Interviewer: The target is purine-nucleoside phosphorylase from unclassified Deltaproteobacteria: MYNGPVIVSACLLGLRTRYDGSDACNTEAITLLEGRQAIPVCPEQLGGLPTPRPAAQIAQGDGIEVLAGAARVIDEFGQDVTVQFMKGAMDVLQIARLTGANEAFLKEKSPSCGVGSICRNSHCVNGIGVTAALLKREGLIIRGF

The starting minibinder is: MSLRSRRRQLFIYDIEVMNGDEVLLVRAFMLDEFNEKVLRKQVKKAYKKFKKKYGKKIKSIIVHVDFSDGSEYKFEFKVKKGDKFEIKKL

Predicted starting complex, target first:
């Protein structure tokens, strides 16, 4: 549906779902959602990770490599959270299909949600997060904020 | 909202090579099918990778498969003579 609901990184709506317990409230994203139903998601929470939680990063490559098994997601204490990131991505896709959403507004610089950028070792690089990569592969229109 | 949209079933595979109590390799990947041939190939590949270094100390490979419908399965591939595997569903 052209005007169906929109999957939205929950932190963009002011929900405190980021790894450090903060939000990333984004006025531009909220403005673009006017008249639409927003479905807030946090892929990392859906994958079973707590809030707050240790910061995580994709060790090499980006979300495309993670989905293919060529890269891992490692947190700041060295724990492998790849399966949790994948489960979260799978759950977001399932929510999109159950609700009829074919668009997603995702938080840039996130290892889950980054559309054009992800952060690694305190630096952001070009790349796509694990959830963003799955949604794009499955035909959703994704947009980063 | 239409609940009749086509669904692709997704499978998350998590492969662990066991060296006694030590986990040597965790390889996770996602496919849109359950495929026993791919699973066996990946287990064999993981085993061969570590056999060069650890030899007969590699006793088993554990595979955990999570399905998009929420179900999960666990398999143990026990190493036998001649680099063959005895497979047990856990």
């Amino acid at each position: 549906m052209y005007n169906g609901p929109v999957i939205v990184s929950a932190c963009l709506l002011g929900l405190r779902t980021r790894y450090d317990g903060s939000d990333a409230c984004n006025t531009e994203a909220i403005t673009l959602l006017e008249g639409r139903q927003a479905i807030p998601v946090c892929p990392e929470q859906l994958g079973g990770l707590p809030t707050p939680r240790p910061a995580a990063q994709i060790a090499q490559g980006d979300g495309i490599e993670v989905l293919a098994g060529a890269a891992r997601v490692i947190d700041e204490f060295g724990q492998d959270v790849t399966v949790q990131f994948m489960k979260g991505a799978m759950d977001v896709l399932q929510i999109a299909r159950l609700t009829g959403a074919n668009e997603a507004f995702l938080k840039e610089k996130s290892p889950s949600c980054g559309v054009g950028s992800i952060c690694r070792n305190s630096h952001c690089v070009n790349g796509i997060g694990v959830t963003a990569a799955l949604l794009k592969r499955e035909g959703l229109i994704i947009r980063g904020f | 909202m239409s609940l009749r949209s086509r669904r692709r079933q997704l499978f998350i595979y998590d492969i662990e090579v066991m060296n006694g109590d030590e986990v040597l390799l965790v390889r996770a990947f996602m496919l849109d099918e359950f495929n026993e041939k791919v699973l066996r190939k990946q287990v064999k590949k993981a085993y061969k990778k570590f056999k060069k270094k650890y030899g007969k100390k590699i006793k088993s490979i554990i595979v955990h498969v999570d399905f998009s419908d929420g179900s999960e399965y666990k398999f143990e591939f026990k190493v036998k003579k001649g680099d063959k595997f005895e497979i047990k569903k856990l």

All structures and binding changes here are computed predictions, not experimental observations.

The first round makes the binder replacements Phe29→Glu/Met30→Tyr. What happens?

Designer: Phe29 grazes target Leu67, Ala68, Gly69 and Met86. Met30 shares a backbone hydrogen bond with target Leu67 and packs against Leu67, Met86 and Leu134. Predicted binding is greatly reduced, with no reliable pose. A charge or a bulky ring may suit this nonpolar patch poorly.

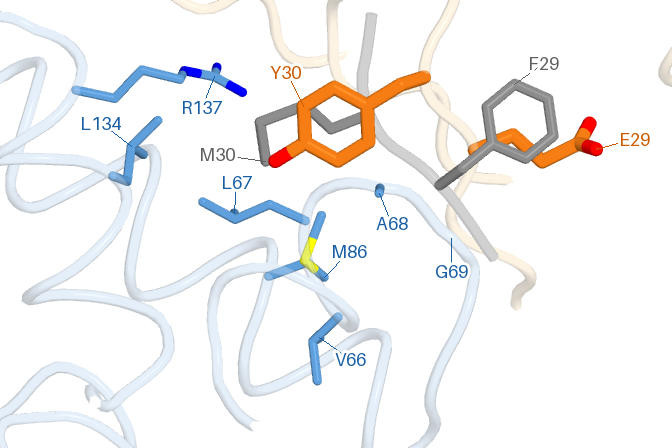
Phe29→Glu/Met30→Tyr near target Leu67, Met86 and Leu134, with old side chains gray, new ones orange and target residues blue. Each close-up shows one of several predicted models, with close polar atoms joined by dashes; the text counts only contacts that most of the models share.

Interviewer: What about Arg8→Pro/Asp66→Ser?

Designer: Arg8 makes a backbone hydrogen bond to target Arg97 and a salt bridge with Glu138, while Asp66 pairs with target Lys87. The calculation disfavors the change and leaves the pose uncertain. Removing both charge pairs is a plausible cause.

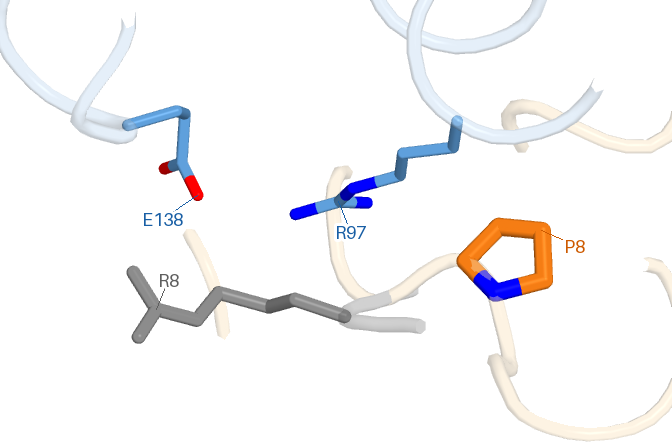
Arg8→Pro beside target Arg97 and Glu138.

Interviewer: And Arg7→Phe?

Designer: Arg7 only brushes target Gln94, Arg97 and Leu98. The variant is a much poorer predicted binder and cannot be placed confidently. Those faint contacts don't explain the loss.

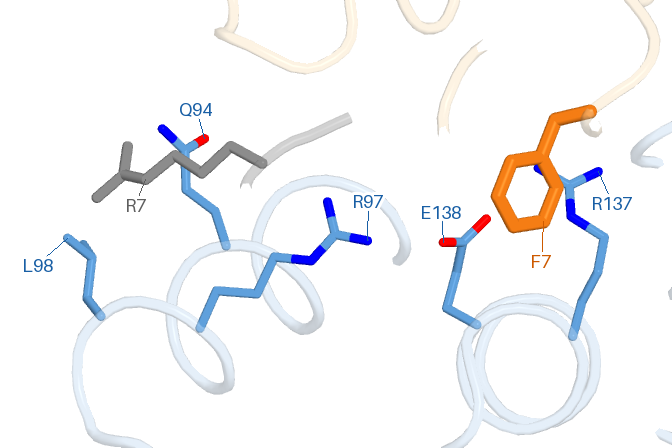
Arg7→Phe overlaid on the baseline pose, near target Gln94, Arg97 and Leu98.

Interviewer: How does Ala28→Leu/Phe29→Gln fare?

Designer: Both old residues lightly touch target Gly69 and Met86, among others. The pair is computed to be strongly unfavorable, with no dependable pose. Leucine may crowd the interface, but its effect isn't separated from glutamine's.

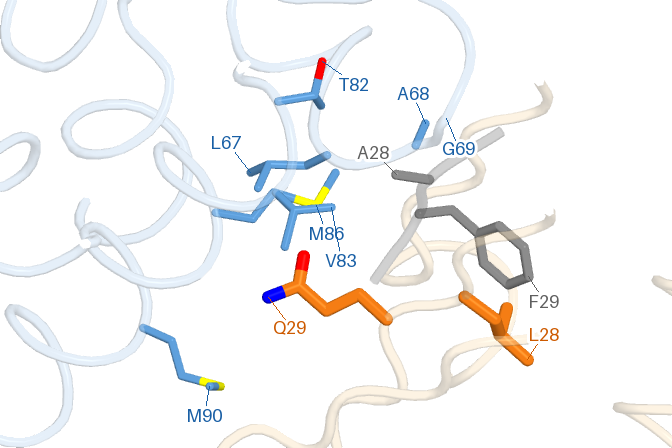
Ala28→Leu/Phe29→Gln overlaid on the baseline pose, near target Ala68, Gly69 and Met86.

Interviewer: Next is Ser5→Leu/Ile12→Val.

Designer: Ser5 has no stable contact, whereas Ile12 rests on Met86, Lys87 and Met90 of a target helix. Predicted binding is reduced and the placement is uncertain. Valine may fill that surface less well, though either replacement could be responsible.

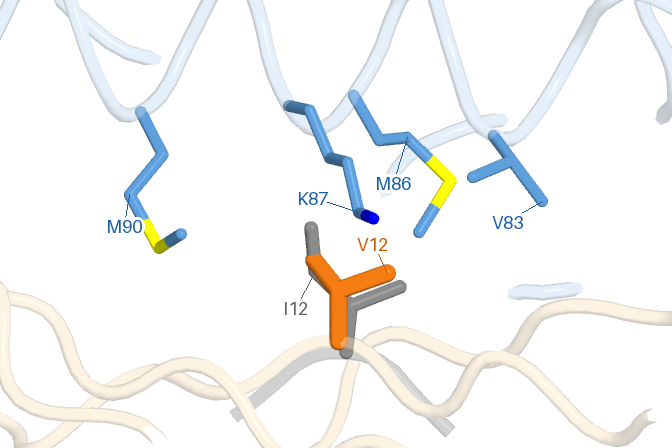
Ile12→Val beside target Met86, Lys87 and Met90.

Interviewer: Still working from the starting design, what does Leu25→Asp do?

Designer: Leu25, on the binder's second strand, hardly reaches target Arg72. Predicted binding is greatly improved, making this the baseline. Asp25 forms a salt bridge with that arginine, which probably outweighs the packing lost between binder Asp66 and target Lys87.

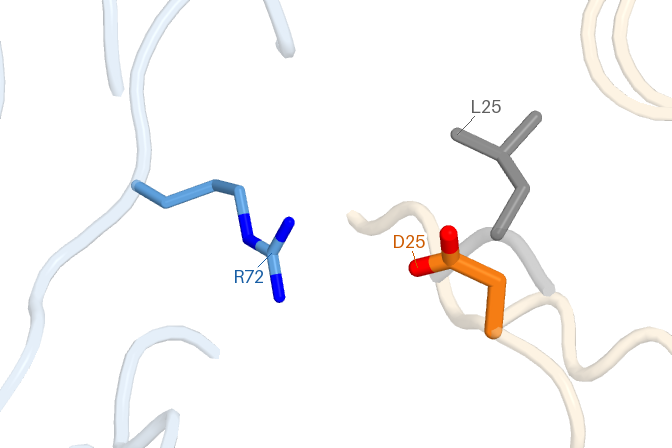
Leu25→Asp beside target Arg72.

Interviewer: What comes of Arg8→Val/Leu10→Phe?

Designer: Arg8 holds target Arg97 and Glu138, though close to the like-charged Arg137, and Leu10 leans on target Leu134. The calculation strongly disfavors the pair and settles on no pose. Losing the salt bridge may cost more than relieving repulsion gains, or phenylalanine may not fit.

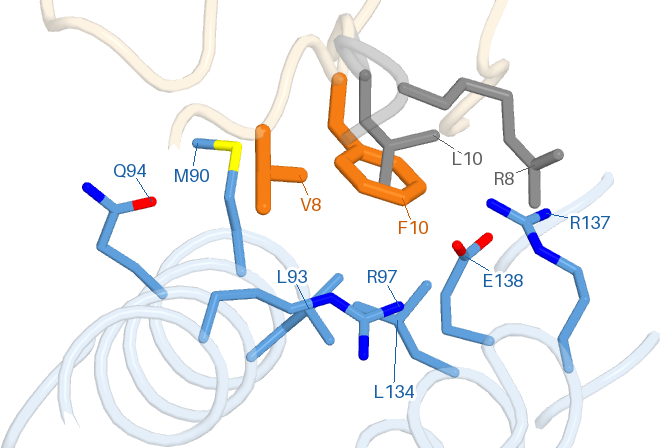
Arg8→Val/Leu10→Phe near target Arg97, Leu134, Arg137 and Glu138.

Interviewer: And Met30→Tyr by itself?

Designer: Met30 still nestles against target Leu67, Met86 and Leu134. Predicted binding is sharply reduced, with no trustworthy pose. Tyrosine alone is thus enough to do harm, probably because its rigid ring cannot fit where flexible methionine does.

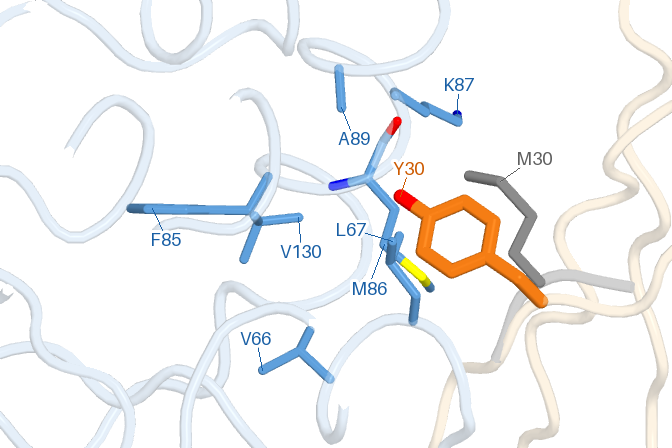
Met30→Tyr overlaid on the baseline pose, near target Leu67 and Met86.

Interviewer: What about Arg4→Leu/Arg7→Phe?

Designer: In the binder's opening loop, Arg4 has no lasting contact, and Arg7 now lies against target Arg97, positive beside positive. The pair is computed to be favorable and joins the baseline. Leu4 covers target Gln94 and Leu98, Phe7 meets target Arg97 and Leu98, and binder Arg8 no longer sits near target Arg137. More nonpolar packing and less repulsion probably help. Yet Arg7→Phe alone is strongly disfavored in the starting design, so its value seems to depend on Leu4, Asp25 or both.

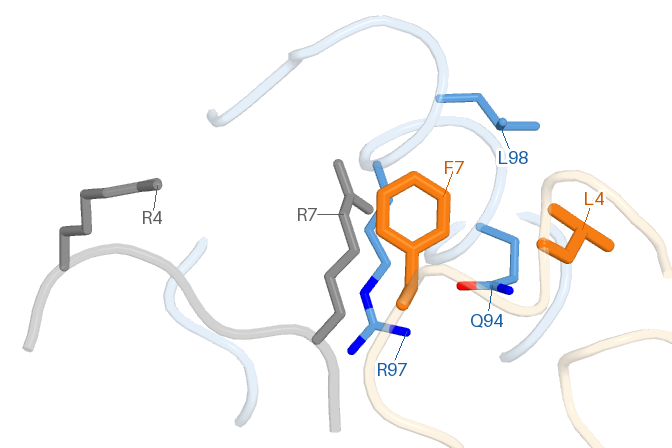
Arg4→Leu/Arg7→Phe beside target Gln94, Arg97 and Leu98.

Interviewer: The next round is Phe7→Asp/Asp25→Glu.

Designer: Phe7 lies on target Arg97 and Leu98, and Asp25 pairs with target Arg72. This is a far poorer predicted binder. Asp7 keeps only the Arg97 contact and Glu25 loses the salt bridge, although binder Leu3 and Leu10 gain packing. Side-chain length may matter at 25 and nonpolar surface at 7, but neither is isolated.

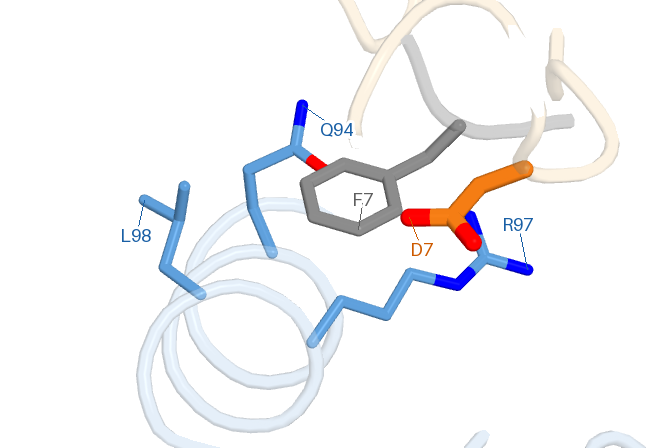
Phe7→Asp beside target Gln94, Arg97 and Leu98.

Interviewer: How about Arg8→Tyr/Lys49→His?

Designer: Arg8 bonds to target Arg97 and Glu138, while Lys49, in the binder's helix, has no steady partner. Predicted binding is greatly reduced. Tyr8 settles on target Met90, Leu93 and Gln94, hydrogen bonding to the Met90 backbone, and His49 stays unengaged. The salt bridge goes, as do binder Phe7's packing and part of Leu4's, suggesting that tyrosine displaces the loop.

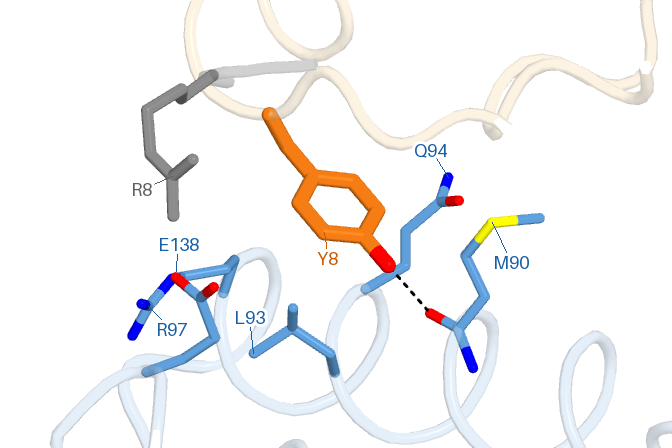
Arg8→Tyr among target Met90, Leu93, Gln94, Arg97 and Glu138.

Interviewer: And Ile12→Tyr/Lys49→Tyr?

Designer: Ile12 sits on target Met86, Lys87 and Met90, and Lys49 again lacks a regular contact. The result is computed to be very unfavorable, with the pose unresolved. Tyrosine may be too large at 12, though position 49 could contribute.

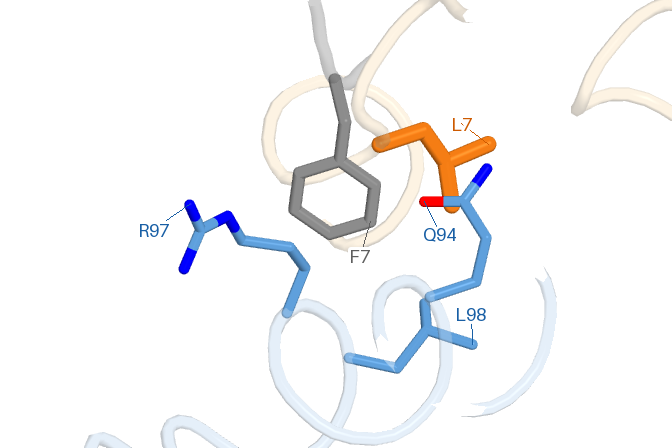
Phe7→Leu beside target Gln94, Arg97 and Leu98.

Interviewer: What does Phe7→Leu do against that same baseline?

Designer: Phe7 contacts target Arg97 and Leu98. The calculation disfavors this replacement. Leu7 touches target Gln94 and Leu98, binder Leu4 loses its packing as Leu3 gains some, and Arg8's backbone bond moves from target Arg97 to Gln94. The ring may help keep this loop arranged.

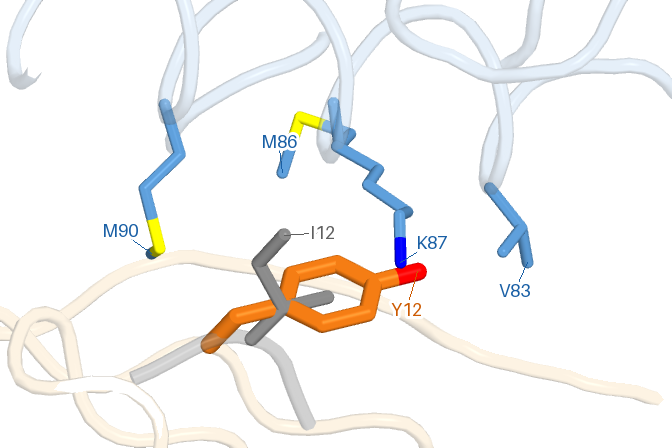
Ile12→Tyr beside target Met86, Lys87 and Met90.

Interviewer: What happens with Leu10→Met/Asp66→Arg?

Designer: Leu10 here only skims the target around Met90 and Leu134, while Asp66 forms its salt bridge with target Lys87. Predicted binding is reduced. Met10 gains packing against target Met90, but Arg66 makes only glancing contact. Reversing the charge beside a lysine is the likelier cost.

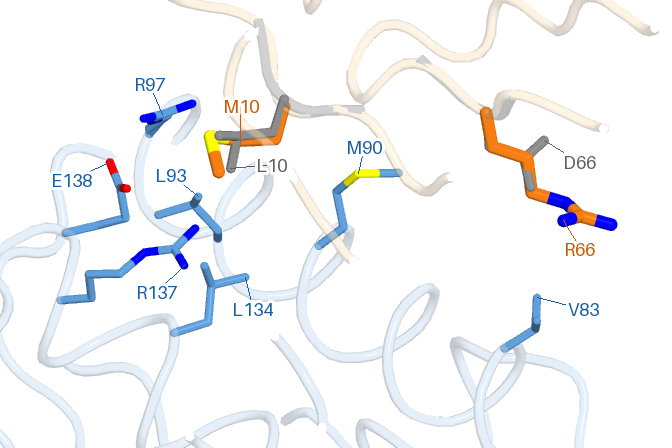
Leu10→Met/Asp66→Arg near target Val83, Met90 and Leu134.

Interviewer: And Val26→Ser/Phe29→Val?

Designer: Val26's backbone hydrogen bonds to target Arg72, and Phe29 rests on target Ala68. The calculation favors the pair, which enters the baseline. Ser26 keeps the bond, and Val29 contacts target Ala68 and Gly69. Binder Arg27 now packs against target Gly69 and bonds to its backbone, while binder Ala28 reaches target Met86. Smaller side chains may let the strand lie closer, though neither earns the credit alone.

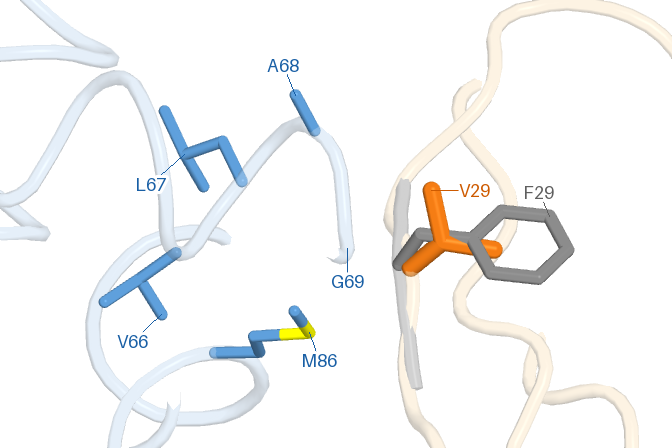
Phe29→Val near target Ala68, Gly69 and Met86.

Interviewer: What about Met30→Leu?

Designer: Met30 touches target Leu67, Met86 and Leu134. Predicted binding is essentially unchanged, so methionine stays. Leu30 loses the Met86 contact but keeps the backbone bond and the other packing, which apparently suffices.

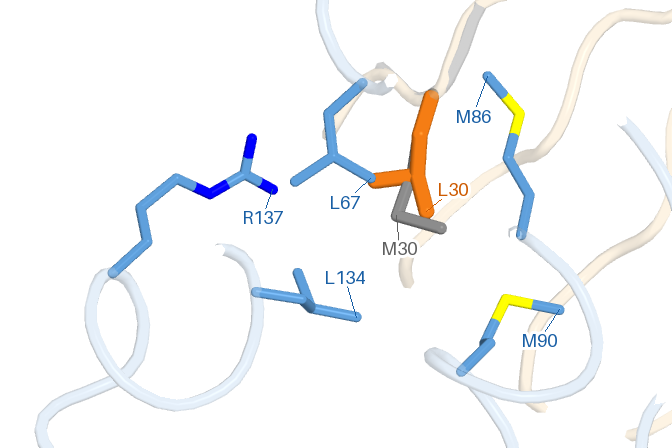
Met30→Leu beside target Leu67, Met86 and Leu134.

Interviewer: And His64→Thr?

Designer: His64, on the binder's third strand, makes no consistent target contact. Predicted binding is about the same, and the baseline stands. Thr64 is equally unengaged, which probably explains it.

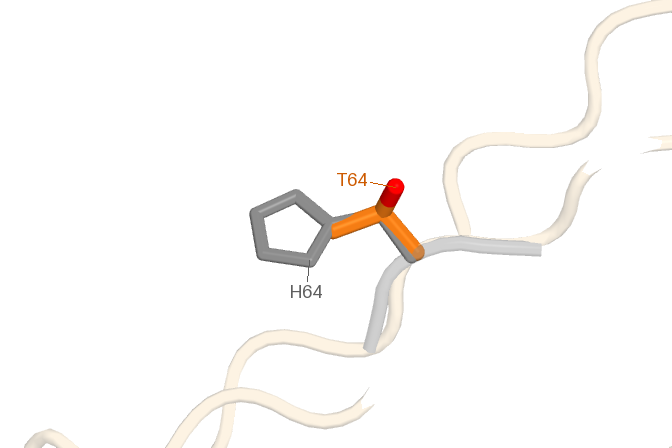
His64→Thr, with no target residue close enough to draw.

Interviewer: Which design is best overall?

Designer: The one carrying Arg4→Leu/Arg7→Phe/Leu25→Asp/Val26→Ser/Phe29→Val, a far better predicted binder than the start, with a confidently modelled interface: MSLLSRFRQLFIYDIEVMNGDEVLDSRAVMLDEFNEKVLRKQVKKAYKKFKKKYGKKIKSIIVHVDFSDGSEYKFEFKVKKGDKFEIKKL

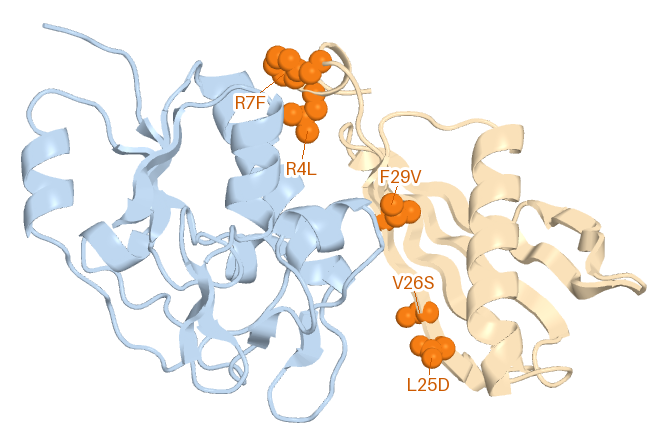
The final complex, with the target pale blue, the binder pale orange and side chains that differ from the start as orange spheres.

Interviewer: What does this target want from a binder?

Designer: The predictions favor nonpolar packing flanked by matched charges. Binder Ile12 covers target Met86 and Met90, and methionine or leucine at 30 meets target Leu67 and Leu134. Binder Asp25 pairs with target Arg72, the clearest single gain, while Arg8 pairs with target Glu138 and Asp66 with target Lys87. Binder Leu4 and Phe7 are favored together around target Leu98, as are Ser26 and Val29 along the target loop from Gly69 to Arg72.

The calculations argue against tyrosine at binder position 30 and leucine in place of Phe7. Less directly, since the evidence comes from paired replacements, they disfavor enlarging Ala28, resizing Ile12 or giving up any of those salt bridges.